Biochemist: How does a nanobody grip a helical surface crowded with carboxylates that water already solvates well? That is the problem posed by this site on HI_0243, an uncharacterized Haemophilus influenzae protein.

The target sequence is: MQILEPQQFATWNEPIEMLYACHSKVKRFCRQLSILPDYLEKHGYTQAVLNDVEQILSYFNRAAPLHHDDEELDFFPQLVKVAPQTQTSIDELEKQHEYLHENWNALSVQLEELISEQRQDIDKHLIERFIQGYDRHIALEEPLFEMGRECLSADILTEMGKHMSARRQVKE

The starting nanobody, numbered sequentially along its chain, is: QLQLVESGGGLVQAGGSMRLSCAASGSTLSRWMGWHRQAPGKQRELVAAIDYARTDYDDSVKGRFTISRDNTKNTVYLQMNSLKVEDTAVYYCARQVGWSSPELYWGQGTQVTVSS

Predicted complex (target, then binder):
């Protein structure tokens, strides 16, 4: 399934909007994951499953780690400088990143086994834990994105965007 | 800032065993962790790695060394059996800095000396 980019294409000149765009993709992929167990039970492994799972694996194996680095190496450090009261929330959000990656590691093993046909189903509880983890995380994090939009200067936002863009250019 | 503290090194006879520990001040649960070693006059080289449930080893230590992790203690271990004189080196623990970055945090190292 192909989904268009967010309305008005965000660029690295708009790093807050790029951070939101990643959350929109996460929400879309989580919806696909939520229906996957019932789909497999009813239809089995199909080309549609392969296509969707490959996109999900690609995003969470490659793009999600980059997104979390954008937050931990660029956005959170800058936000704390202008809004020191956010430190406790940032500590919690970084801790949640550890659990999100742990949940992904467990789920991705089953997804890889599925598309290599070593497995015919997916554990619903892994999917539920993964989705709930991201739902909770996004809900706590997006208020900080809004604070960044309001408090960070244009010069700081421009520099963050350059760092975020460069991070993608050095990937092998 | 994350700190990595190696322990367990020392002097051991060839054929002996030794266990190294790497305690991290923060979580290692979902991060790539590795043991590297540097013998005198040589380049630092990766010996063993663990990434979630996957482990990998340099050919020279396969079957003799085992990397493992205790998630509740944020500690990574290197069990070294059937030690050889050529295993003599400073052993360093490393952890991936970010989620996508190839940069590593390094420990200060622990000396392992295998005598004949």

Structural biologist: Every structure and binding outcome here is a prediction, with no affinity measurement behind it. Each design is compared with the parent, meaning the best design so far.

Biochemist: The binder's Ser100, in CDR3, rests against target Pro65 and Leu66 and hydrogen-bonds to Asp69 through both backbone and hydroxyl. Is S100K worth making?

Structural biologist: Probably not; binding is predicted to fall sharply. No reliable bound arrangement emerges. Lysine may be too long for this spot, however attractive its charge.

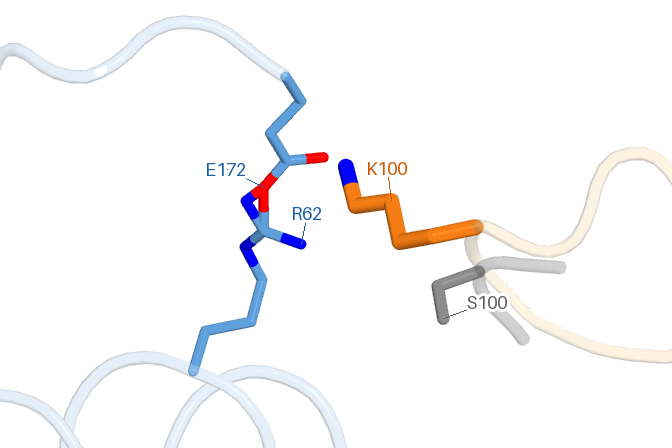
S100K near target Arg62 and Glu172, with the parent overlaid on the new pose, the old side chain gray, the new orange and target residues blue. These views use one predicted model apiece and draw its polar contacts as dashes; the text counts only contacts that most of the models share.

Biochemist: In CDR1, binder Arg31 forms a salt bridge with target Glu98. Judge R31K: does binding drop?

Structural biologist: Yes, predicted binding drops steeply, and the binder's placement becomes uncertain. The charge is unchanged, so arginine's reach or its forked hydrogen-bonding group probably matters.

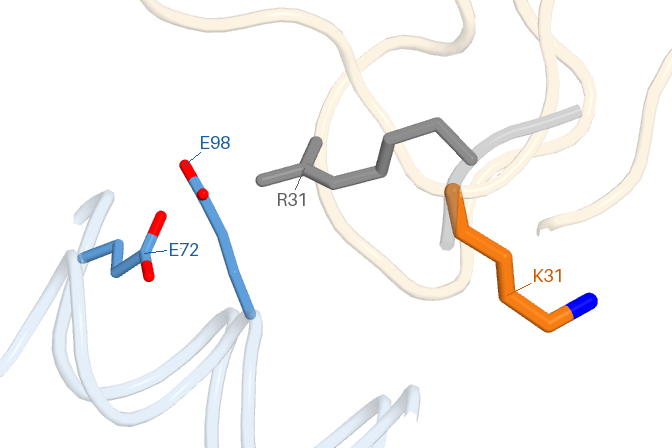
R31K with target Glu72 and Glu98.

Biochemist: Binder Leu29, also in CDR1, lies against target Glu102. Gain, loss or no change from L29R?

Structural biologist: A predicted gain, making this the parent. Arg29 forms a salt bridge with target Glu102 and lies along Glu98 and Tyr99, while binder Arg31 adds a bridge to target Glu72. Arginine seems to keep a useful hydrocarbon stem while answering the surrounding negative charge.

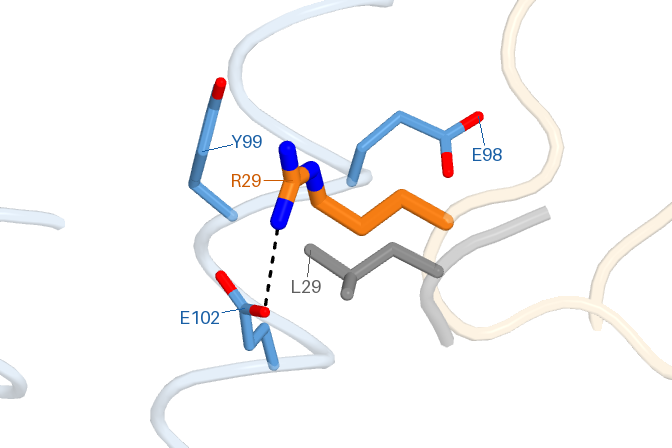
L29R with target Glu98, Tyr99 and Glu102.

Biochemist: Back to binder Ser100, beside target Pro65, Leu66 and Asp69. Does S100F sacrifice binding strength?

Structural biologist: Yes, a great deal of predicted strength is sacrificed, and no convincing complex forms. Proline and leucine might welcome a nonpolar neighbor, but a phenyl ring is probably too bulky.

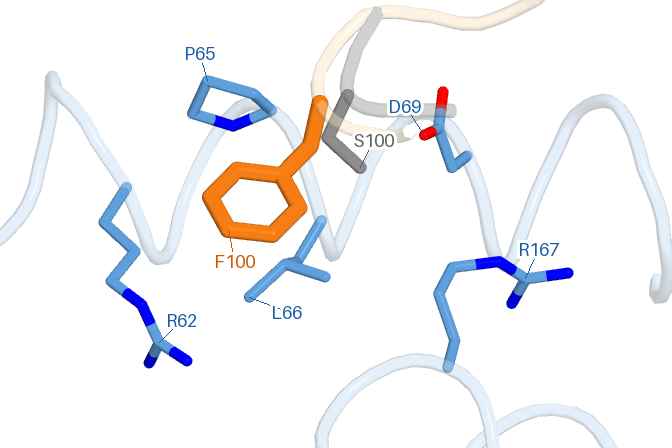
S100F with target Arg62, Pro65, Leu66, Asp69 and Arg167.

Biochemist: S100A removes that serine's hydroxyl, which bonds to target Asp69. Would it count as affinity maturation?

Structural biologist: Yes, predicted affinity improves, and the mutation joins L29R in the parent. Ala100 keeps the contacts with target Pro65 and Leu66 and the backbone bond to Asp69, while binder Tyr52 gains contact with target Glu102. The hydroxyl appears dispensable; a methyl may fit this small nonpolar patch with less cost in shedding water.

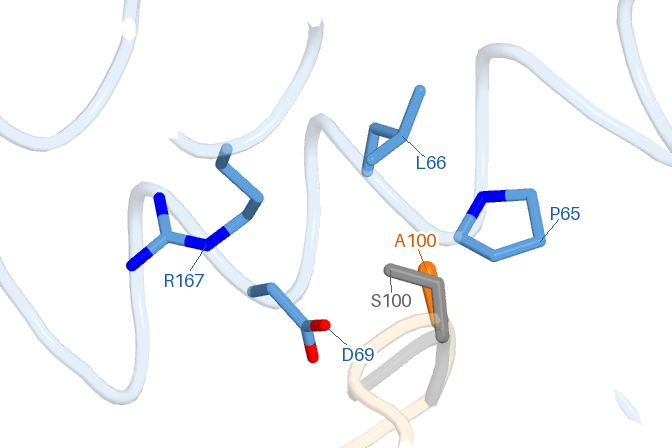
S100A with target Pro65, Leu66, Asp69 and Arg167.

Biochemist: Binder Gly98, in CDR3, only grazes target Asp69. Is G98H worthwhile?

Structural biologist: Probably not; a large fall in binding is predicted, with no dependable pose. Glycine may permit a loop shape or close approach that histidine obstructs.

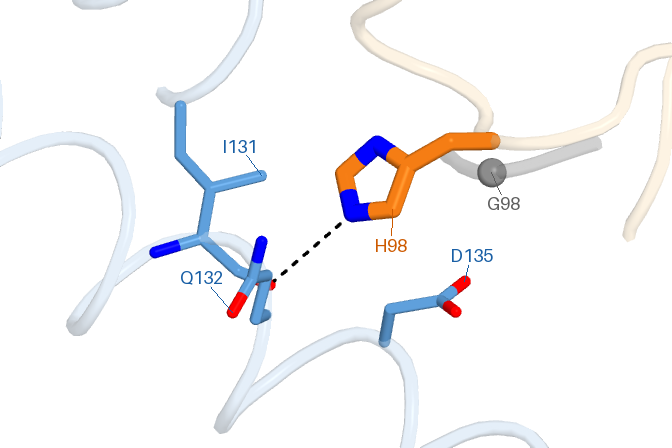
G98H near target Ile131, Gln132 and Asp135, with the parent overlaid on the new pose.

Biochemist: Binder Arg29 touches target Glu98 and Tyr99 and pairs with Glu102. Does binding drop with R29I?

Structural biologist: Yes, it is predicted to drop. Ile29 makes no lasting contact, and binder Ser27 loses its hydrogen bond to target Glu98. Binder Thr28 and Ser30 bond to that glutamate instead, and Thr28 meets target Lys95, but these apparently cannot replace arginine's reach and charge.

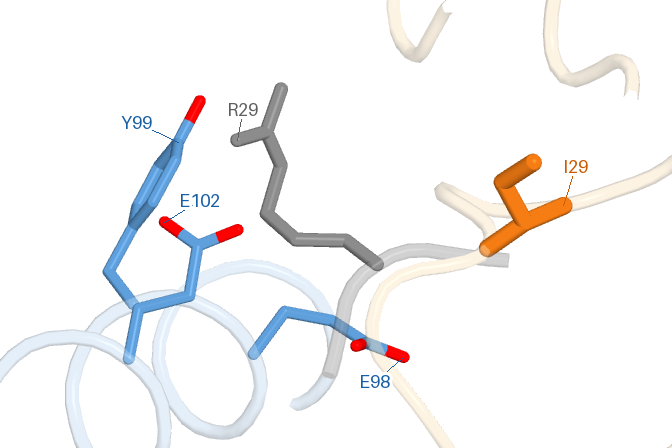
R29I with target Glu98, Tyr99 and Glu102.

Biochemist: G98N puts asparagine where the binder's glycine brushes target Asp69. Gain, loss or no change?

Structural biologist: A large predicted loss, again without a trustworthy placement. Asparagine is smaller than histidine and tolerates unusual backbone angles, so even a modest side chain may be too much here.

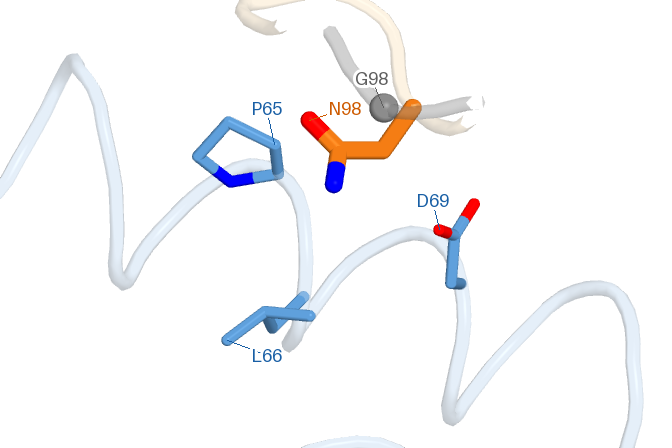
G98N near target Pro65, Leu66 and Asp69, with the parent overlaid on the new pose.

Biochemist: Binder Tyr52, in CDR2, leans on target Glu102 and Asn105. Does Y52Q sacrifice strength?

Structural biologist: No, predicted strength is roughly preserved, though the parent keeps tyrosine. Gln52 touches and hydrogen-bonds to target Asn105, perhaps offsetting the lost ring contact.

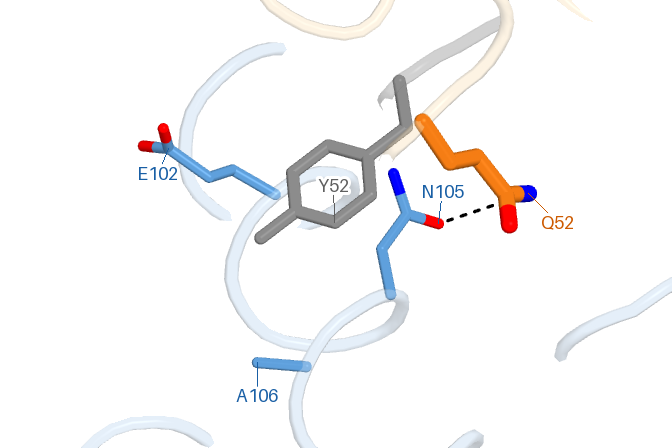
Y52Q with target Glu102, Asn105 and Ala106.

Biochemist: Binder Trp99, in CDR3, nestles among target Pro65, His68, His97, Glu98 and His101, bonding to Glu72 and, through its backbone, Asp69. Would W99Y mature affinity?

Structural biologist: Yes, computed affinity rises, and this becomes the parent. The new tyrosine keeps the proline, histidine and Asp69 contacts and hydrogen-bonds to the backbone of target Glu98, with no bond to Glu72. Binder Tyr52 shifts from target Glu102 to His101, touching it and bonding to its backbone. The smaller ring may let both loops settle more snugly.

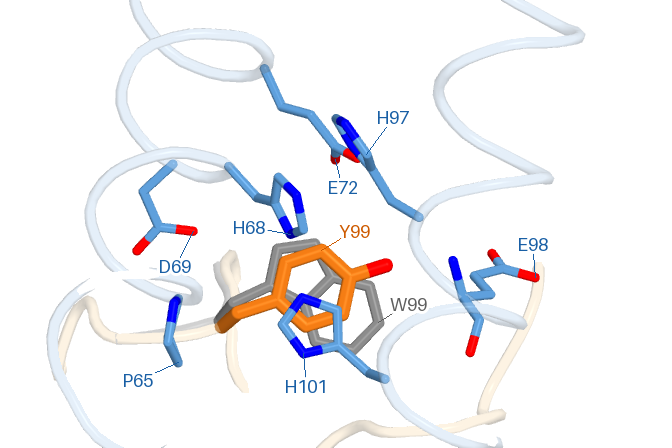
W99Y with target Pro65, His68, Asp69, Glu72, His97, Glu98 and His101.

Biochemist: Binder Ala100 sits against target Pro65 and Leu66, its backbone bonded to Asp69. Is A100N worth it?

Structural biologist: Probably not; binding is predicted to fall a long way. Asn100 retains those contacts, and binder Pro102 reaches target Glu172. However, binder Ser101 loses its backbone bond to target Asp69, and binder Tyr52 stops packing against target His101. The larger, polar amide may nudge the binder out of position.

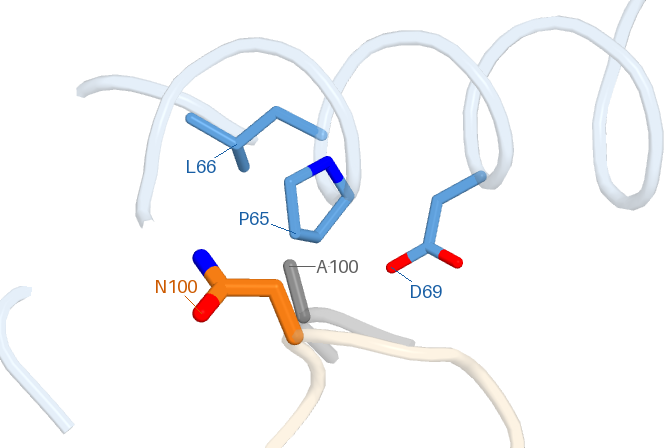
A100N with target Pro65, Leu66 and Asp69.

Biochemist: Judge R29K, where the binder's arginine lies along target Glu98 and Tyr99 and bridges to Glu102. Does binding drop?

Structural biologist: Yes, modelled binding drops. Lysine keeps the packing and salt bridge, and binder Tyr52, Arg54 and Val97 gain contacts with target Glu102, Asn105 and Leu73, respectively. Binder Tyr99 loses its bond to the target's Glu98 backbone, which may matter, but the contacts don't clearly explain the decline.

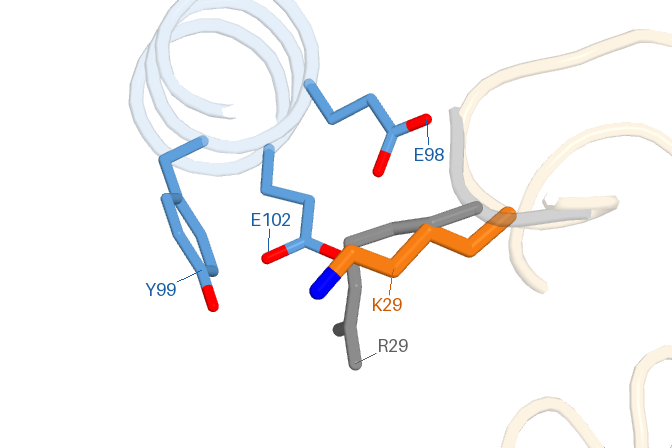
R29K with target Glu98, Tyr99 and Glu102.

Biochemist: Binder Tyr52 now touches target His101 and Asn105 and bonds to the His101 backbone. Gain, loss or no change from Y52Q in this parent?

Structural biologist: A large predicted loss, leaving no well-defined complex. The same mutation is about neutral before W99Y, so the binder seems to depend more on Tyr52 once it engages target His101. Tolerance in one parent need not transfer to another.

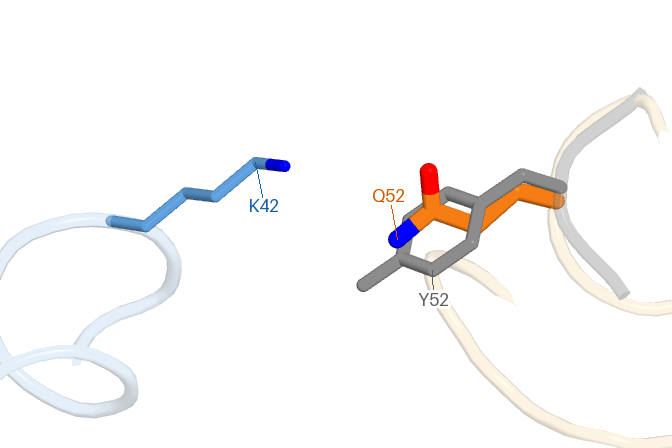
Y52Q near target Lys42, with the parent overlaid on the new pose.

Biochemist: Binder Gly98 still just skims target Asp69. With tyrosine next door, does G98H sacrifice strength?

Structural biologist: Yes, predicted strength falls heavily, and the pose is again unresolved. The smaller neighbor apparently does not relieve the need for glycine.

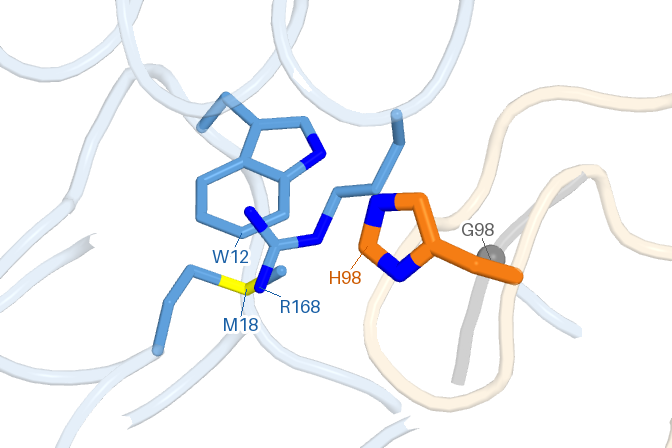
G98H near target Trp12, Met18 and Arg168, with the parent overlaid on the new pose.

Biochemist: Would R29Y mature affinity, putting a ring where the binder's arginine meets target Glu98, Tyr99 and Glu102?

Structural biologist: No, it severely erodes predicted affinity. Tyr29 hardly reaches the two glutamates. Binder Ser30 gains contacts with both, but binder Ser27 and Tyr52 lose their hydrogen bonds to target Glu98 and His101, respectively. A rigid, neutral ring probably cannot reproduce arginine's packing and salt bridge.

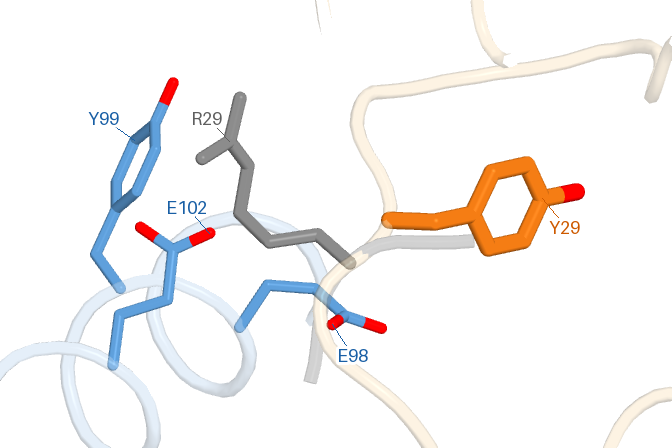
R29Y with target Glu98, Tyr99 and Glu102.

Biochemist: Which design comes out best overall?

Structural biologist: The one carrying L29R, W99Y and S100A. It is predicted to bind far better than the starting nanobody, with moderate confidence in its interface.

Its sequence is: QLQLVESGGGLVQAGGSMRLSCAASGSTRSRWMGWHRQAPGKQRELVAAIDYARTDYDDSVKGRFTISRDNTKNTVYLQMNSLKVEDTAVYYCARQVGYASPELYWGQGTQVTVSS

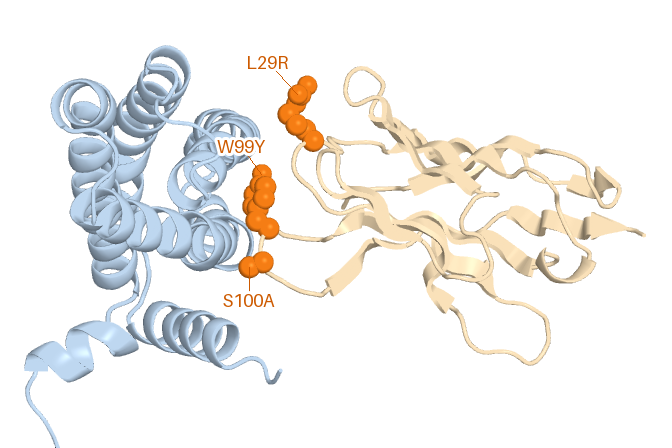
The final complex, with the target pale blue, the binder pale orange and the side chains changed by L29R, W99Y and S100A as orange spheres.

Biochemist: So what does this target want from a binder?

Structural biologist: The predictions favor arginines at binder positions 29 and 31, the first pairing with target Glu102 and the second with Glu72 and Glu98, supported by hydrogen bonds from binder Ser27 and Ser30. In CDR3 they favor glycine at 98, tyrosine at 99 against the target's histidines, and alanine at 100 against target Pro65 and Leu66, with the backbone of binder residues 99 to 101 holding target Asp69. Alongside that loop, they favor keeping binder Tyr52 against target His101.

They argue against replacing either arginine with lysine, putting leucine, isoleucine or tyrosine at 29, adding a side chain at 98, or going larger than serine at 100. Even on this acidic surface, positive charge appears to help only where its shape fits.